# Reading a nanobody interface, mutation by mutation

A lone tryptophan sits at the end of a helix in the C-terminal region of a transcriptional regulatory protein from Eubacteriales. It marks the site of interest on this target, a largely helical surface bordered by loops.

Target sequence: MNPIINRKQDILYKDLAVDLTAHRVSRAGHELLLTPREFALLAVLVTHCDTALSRSQLLEAAWGYAFIGESRTVDVHINRLRRKLGLQNDIQTVYKVGYRLNSAN

Starting nanobody (VHH): QGQLVESGGGLVQPGGSLRLSCADAGDFFLNSTMAWYRQAPGKERELVARIVVVGFANYADFVKGRFTISRDNAKSTLYLQMNSLKPEDTAMYYCARSRVTAGGTLYWGQGTRVTVSA

Modelled complex:
Amino acid sequence: MNPIINRKQDILYKDLAVDLTAHRVSRAGHELLLTPREFALLAVLVTHCDTALSRSQLLEAAWGYAFIGESRTVDVHINRLRRKLGLQNDIQTVYKVGYRLNSAN
Amino acid sequence: QGQLVESGGGLVQPGGSLRLSCADAGDFFLNSTMAWYRQAPGKERELVARIVVVGFANYADFVKGRFTISRDNAKSTLYLQMNSLKPEDTAMYYCARSRVTAGGTLYWGQGTRVTVSA
Repeated sequence: MNPIINRKQDILYKDLAVDLTAHRVSRAGHELLLTPREFALLAVLVTHCDTALSRSQLLEAAWGYAFIGESRTVDVHINRLRRKLGLQNDIQTVYKVGYRLNSAN
Repeated sequence: QGQLVESGGGLVQPGGSLRLSCADAGDFFLNSTMAWYRQAPGKERELVARIVVVGFANYADFVKGRFTISRDNAKSTLYLQMNSLKPEDTAMYYCARSRVTAGGTLYWGQGTRVTVSA
């Protein structure tokens, strides 16, 4: 039996809808504007909730860097996501490890 | 199940083109970096191209603009468009999947053979 509805492409996190096919995030039906790099980082975080990811893991998974590059660029983009999406209390800095998006329960 | 199935390989003349496909039957495609690797007889397997979930791609230097990796996330399918093929591109081509939580461990398909000969 295939009970799947066409809306599987959206990942829901609190009041955010993240569309990995269209590369869009919205709140209450209104699109929130992210750069491609910001969206890519969000996509990795929402698909790995409750998992602390190092800066190098985030660089590779979100942006395709094969080697350790500008790890501070991750920090800048995390801060932008926190501000633009109101996730200051949701994206947790995990000291000496990296970042974790806490589940929305 | 998570099995990767490559297709599209074959015999082609130098200068020709092929398009490889890799269907991912599992649920891991959307949280995985996908890649193509190749292995010529007697040689080590080498990266050809890699593409993250949102479409940023990296290529090995020998590609030199001749190949294009792409992914269709709605269909869980990875592609490699190969143009201007040369005899040295003759190899078995493998689809690979990497999940960040698996420590960089690669999951491999069975491969598809590409032969470029005059």

Residues are numbered sequentially along each chain, not by an antibody scheme. Every structure and outcome here is a prediction, with no measured affinity behind it. Each variant is made from and compared with the current lead, the best design so far.

## Variant 1: V100->Q

What happens when glutamine replaces V100 in the binder's CDR3 loop?

Prediction: The effect is negative. Valine rests against target H48, L53, Q57 and A61, whereas the variant has no reliable modelled position. A polar amide probably suits this partly hydrophobic patch less well. The starting design remains the current lead.

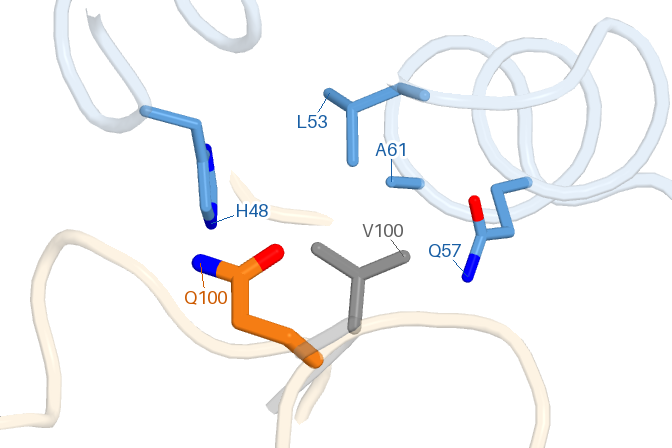
V100->Q is overlaid on the earlier pose, with the old side chain gray, the new one orange and target H48, L53, Q57 and A61 blue. Throughout, dashed lines are the polar contacts of just the one model drawn; some don't hold up in repeat predictions, and the text doesn't count them.

## Variant 2: V54->Y

How does tyrosine fare in place of V54 in CDR2?

Prediction: This mutation has a negative effect and is dropped. Valine lies against target F39 and A40, but with tyrosine the binder cannot be placed confidently. The ring may be too large to sit so near the helix.

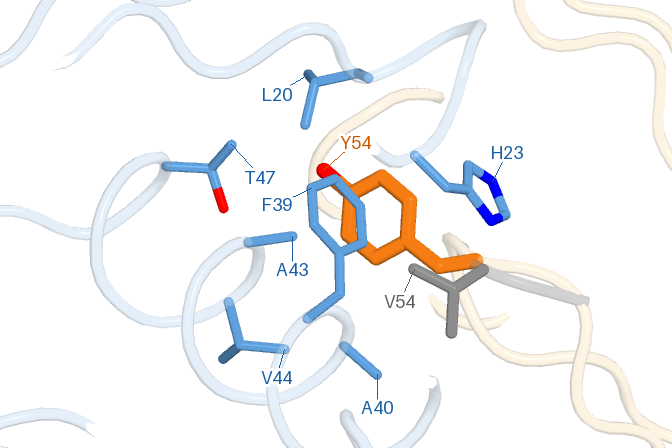
V54->Y is shown near target H23, F39, A40 and A43.

## Variant 3: V52->A

What follows from shortening V52 in CDR2 to alanine?

Prediction: The effect is negative, so valine stays. V52 meets target A61, and the variant's binding geometry is uncertain. Because the target alanine offers only a methyl group, the binder probably has to supply the reach.

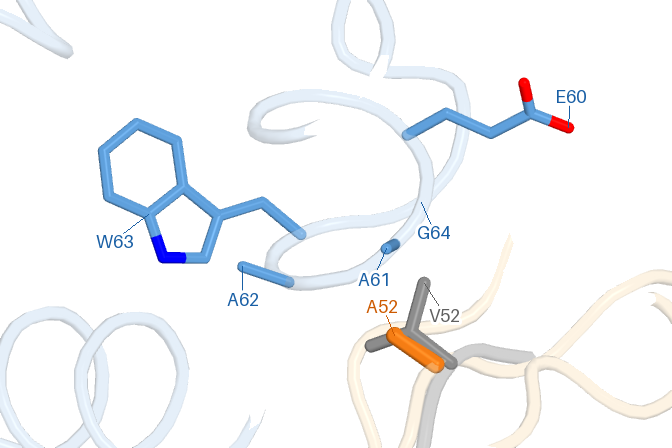
V52->A appears beside target E60, A61, A62 and W63.

## Variant 4: R50->H and N58->H

What do histidines at CDR2 positions 50 and 58 do?

Prediction: Their joint effect is negative, and neither is kept. R50 only grazes target E60 and A66, as N58 does target G64. These faint contacts explain little, and the variant gives no dependable pose to compare.

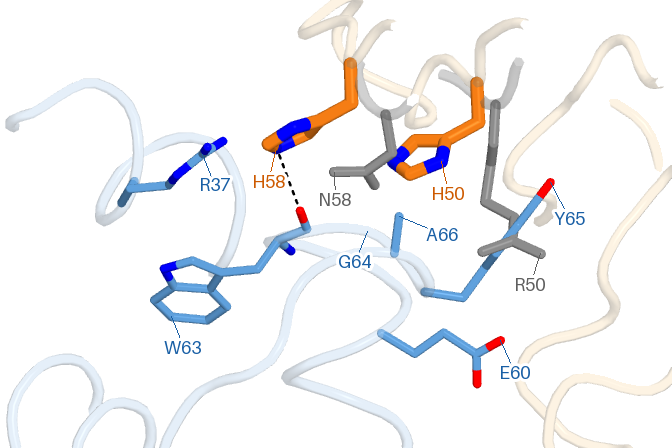
R50->H and N58->H are drawn with target E60, G64 and A66.

## Variant 5: L30->S and V100->I

How does serine at CDR1 position 30 combine with isoleucine at CDR3 position 100?

Prediction: The combination has a negative effect, leaving the current lead unchanged. L30 touches target L20, and V100 covers the patch around target H48 and A61. The variant's placement is unresolved. Serine removes hydrophobic surface and isoleucine adds bulk, so either could be responsible.

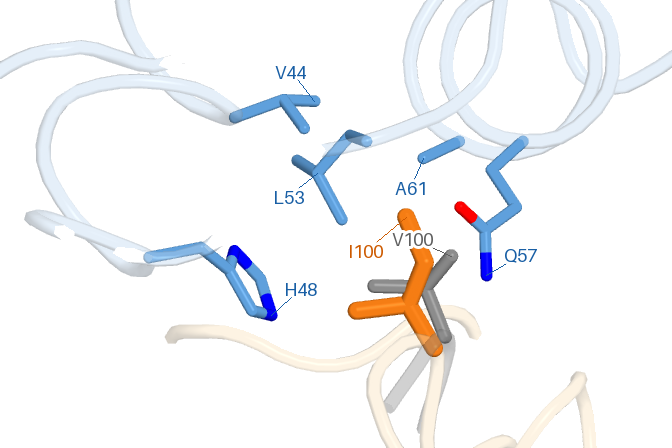
V100->I is shown among target H48, L53, Q57 and A61.

## Variant 6: R50->D

What if aspartate reverses the charge of R50 in CDR2?

Prediction: A negative effect results, and arginine stays. R50 brushes target E60 and A66, while the aspartate variant has no trustworthy pose. Repulsion from the acidic target E60 is plausible, as is the loss of arginine's reach.

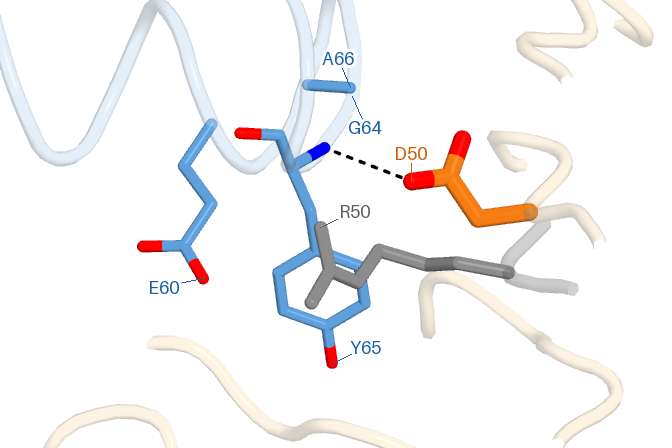
R50->D appears near target E60, G64, Y65 and A66.

## Variant 7: T33->V

What comes of exchanging T33 in CDR1 for valine?

Prediction: The effect is strongly positive, and this variant becomes the current lead. Both side chains merely skim target A61, so direct contact does not explain the gain. Elsewhere, binder N31 gains hydrogen bonds to the target's T47 backbone and H48, and the binder's V54 backbone bonds to target H23. Binder V100 loses contact with target L53. Trading a hydroxyl for a methyl may let the loops settle differently.

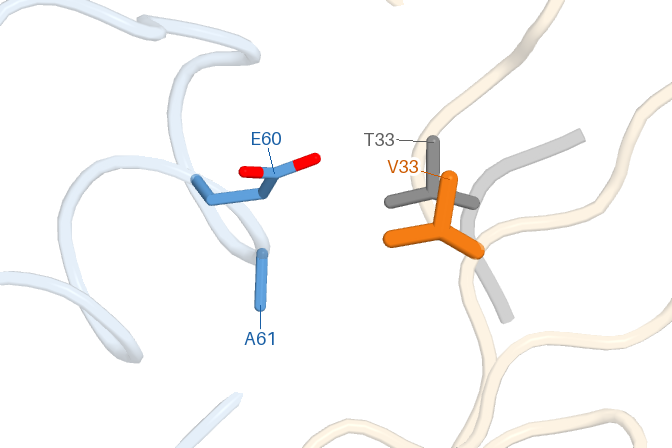
T33->V is drawn beside target E60 and A61.

## Variant 8: F56->Y and S98->R

What happens with tyrosine at CDR2 position 56 and arginine at CDR3 position 98?

Prediction: Together they have a positive effect, and both join the current lead. Y56 preserves phenylalanine's aromatic contact with target W63. Where serine had no stable partner, R98 just reaches target E60, possibly adding charge attraction. Binder N31 loses its backbone hydrogen bond to target H48. Neither mutation can be credited alone.

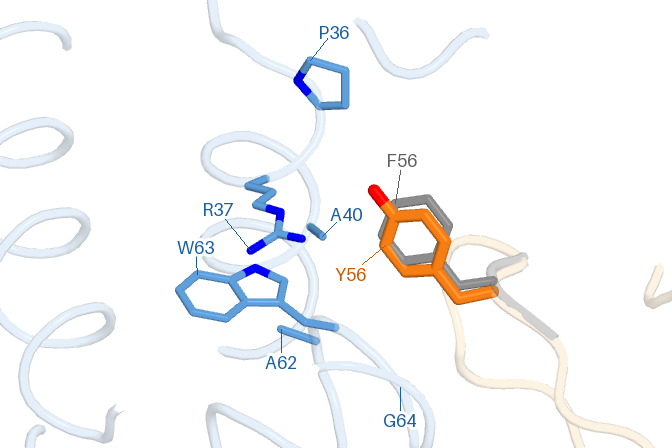
F56->Y is shown with target P36, R37 and W63.

## Variant 9: V33->F

How does the design respond to phenylalanine at CDR1 position 33?

Prediction: The effect is strongly negative, so V33 stays. Valine has no persistent contact in the current lead, whereas phenylalanine meets target E60, A61 and Y65. Binder V52 also gains target Y65, but binder Y56 loses target W63. The ring seems to win its contacts at the cost of a more useful one.

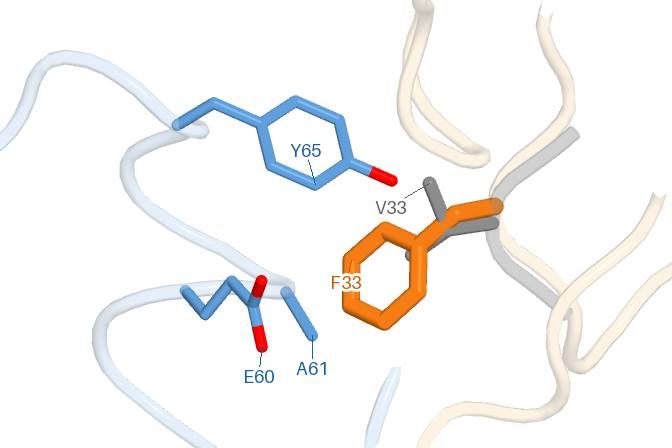
V33->F appears with target E60, A61 and Y65.

## Variant 10: V53->Y

What does tyrosine do in place of V53 in CDR2?

Prediction: It has a large negative effect and is set aside. Valine lightly touches target L20, A43, V44 and A61, and the variant cannot be positioned reliably. This hydrophobic space may not accommodate a rigid ring with a polar tip.

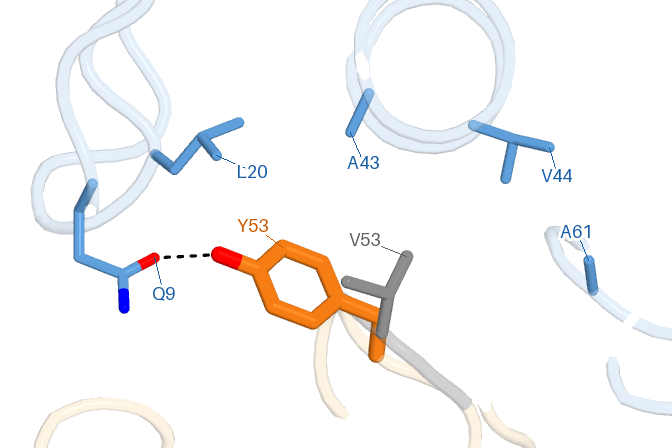
V53->Y is drawn among target L20, A43, V44 and A61.

## Variant 11: R50->I and V54->Y

What if CDR2 takes isoleucine at 50 and tyrosine at 54?

Prediction: The effect is strongly negative, and neither is retained. I50 contacts target G64, where arginine grazed target Y65. Position 54 gives up target F39, A40 and the hydrogen bond to H23 for target L20 and A43. Binder V33 and V52 gain contacts, but binder L30 loses target L20, and binder N31 loses target T47 and H48. The new arrangement appears to unseat part of CDR1.

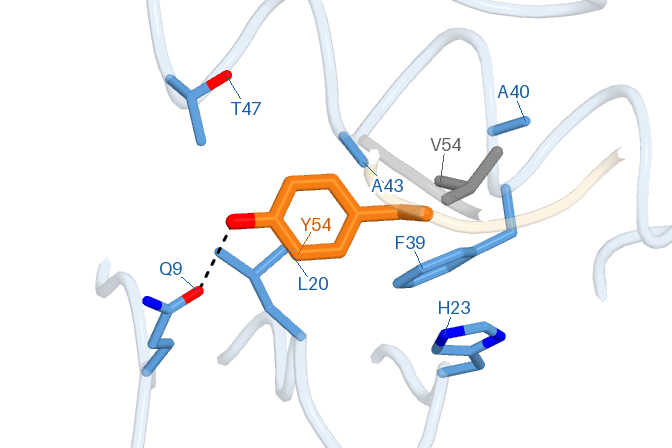
V54->Y is shown near target L20, H23, F39 and A43.

## Variant 12: L30->I

What changes when L30 in CDR1 becomes its isomer, isoleucine?

Prediction: A large negative effect follows, so leucine stays. Position 30 switches from target L20 to target Q9, and binder N73 loses its backbone hydrogen bond to that glutamine. Branching nearer the backbone may spoil the fit between the two leucines.

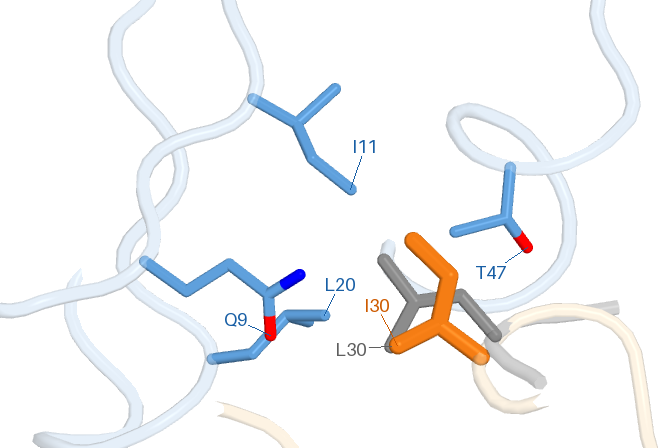
L30->I appears beside target Q9, I11 and L20.

## Variant 13: L30->V

How does valine fare at the same CDR1 position?

Prediction: Its effect is also strongly negative, and the current lead stands. Leucine's contact with target L20 gives way to an uncertain pose. Valine is shorter and branches as isoleucine does, suggesting that shape matters here as well as hydrophobicity.

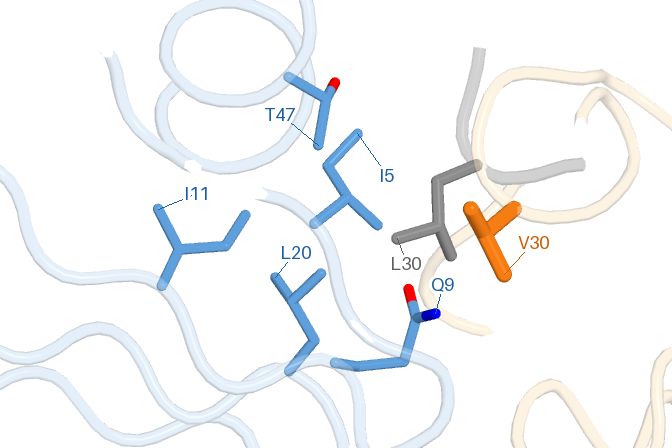
L30->V is drawn with target Q9, I11 and L20.

## Variant 14: V53->L

What does leucine do in place of V53 in CDR2?

Prediction: The effect is positive, and the mutation enters the current lead. Valine's glancing contacts become firm packing against target A43 and T47, although binder N73 loses its hydrogen bond to target Q9. Leucine probably fills the space without tyrosine's rigid bulk.

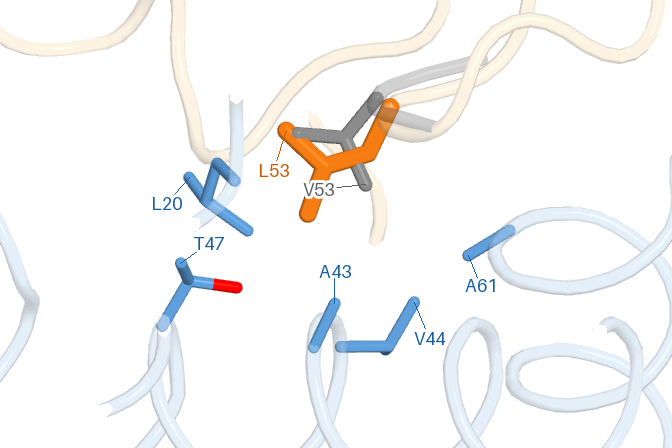
V53->L is shown among target L20, A43, V44 and T47.

## Variant 15: N31->D

What follows when N31 in CDR1 becomes aspartate?

Prediction: The effect is strongly negative, so asparagine remains. N31 hydrogen-bonds to the target's T47 backbone and leans on target H48, while D31 makes only a backbone hydrogen bond to that histidine. The likely reason is that an amide can donate a hydrogen bond to a backbone carbonyl and a carboxylate cannot.

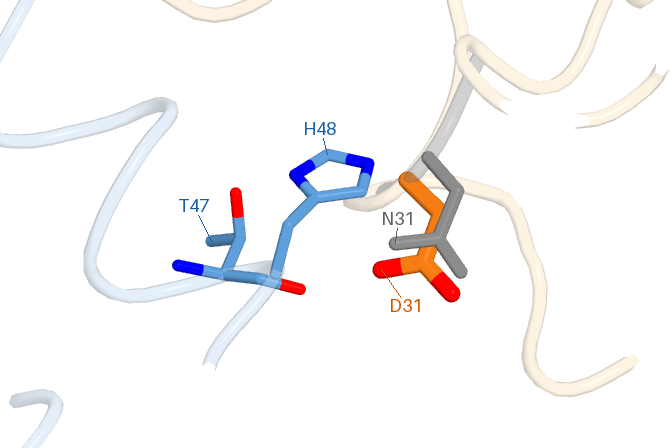
N31->D appears next to target T47 and H48.

## Variant 16: R50->Y and N58->L

How do tyrosine at 50 and leucine at 58 combine in CDR2?

Prediction: The pair has a negative effect and is dropped. R50 now forms a salt bridge with target E60 and a hydrogen bond to the target's G64 backbone. Y50 instead lies against target G64 and Y65, bonding to the latter's backbone. L58 lacks asparagine's light touch on target G64. Despite new packing elsewhere, binder V54 loses its hydrogen bond to target H23. The lost polar interactions may outweigh the gains.

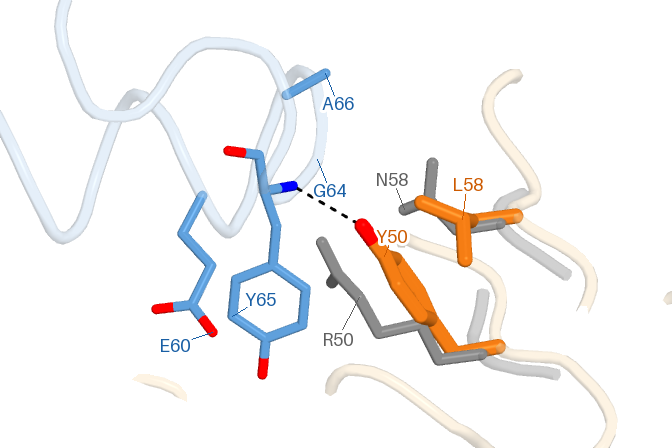
R50->Y and N58->L are drawn with target E60, G64 and Y65.

## Variant 17: V100->Q

What does glutamine at CDR3 position 100 do in the current lead?

Prediction: Here the effect is strongly negative, and valine is kept. Glutamine retains the backbone hydrogen bond to target Q57 and the contact with target A61, but no longer packs against target H48 and Q57. New contacts from binder N31 to target H48 and binder L53 to target L20 apparently do not compensate.

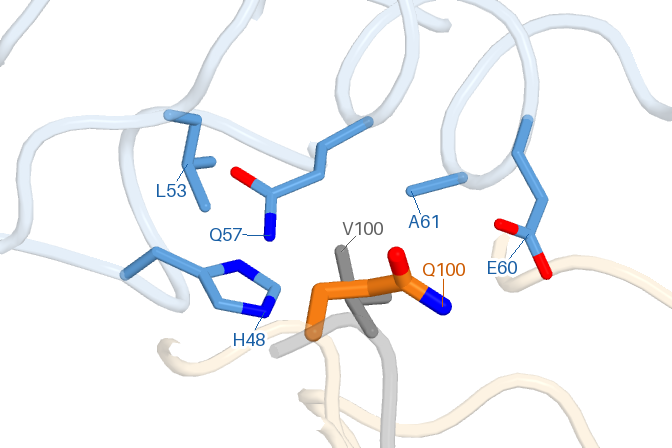
V100->Q is shown among target H48, L53, Q57 and A61.

## The overall best design and what the target wants

Variant 14 is the overall best, carrying T33->V, V53->L, F56->Y and S98->R. Relative to the start, their predicted effect is strongly positive, and the interface is modelled with confidence.

Final sequence: QGQLVESGGGLVQPGGSLRLSCADAGDFFLNSVMAWYRQAPGKERELVARIVLVGYANYADFVKGRFTISRDNAKSTLYLQMNSLKPEDTAMYYCARRRVTAGGTLYWGQGTRVTVSA

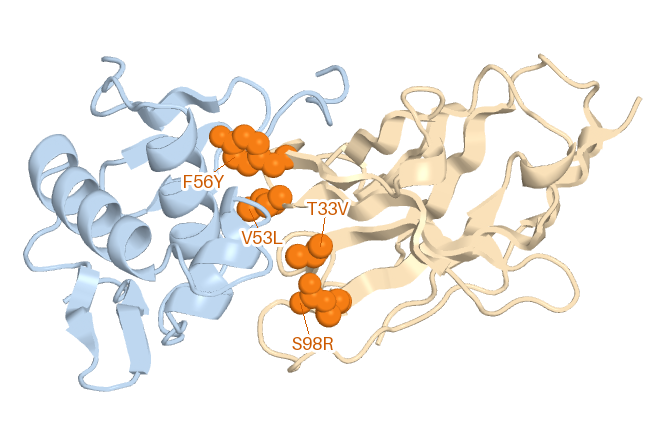
The final complex shows the target in pale blue and the binder in pale orange, with side chains that differ from the start as orange spheres.

The predictions favor closely fitted aliphatic side chains on the binder: L30 against target L20, V52 against target A61, L53 against target A43 and T47, V54 against target F39 and A40, and V100 against target H48, Q57 and A61. An aromatic ring at binder position 56 meets target W63, and valine is preferred at 33 despite making little contact.

Around this packing, they favor an amide at binder position 31 for the target's T47 backbone, and arginines at 50 and 98 for target E60, though R98 is introduced only alongside Y56. The backbones of binder V54 and V100 add hydrogen bonds to target H23 and Q57, respectively.

The predictions disfavor aromatic bulk at binder positions 33, 53 and 54, isoleucine or valine at 30, alanine at 52, aspartate at 31 or 50, and glutamine at 100. They tend to reward modest improvements in fit over large side chains that displace existing contacts.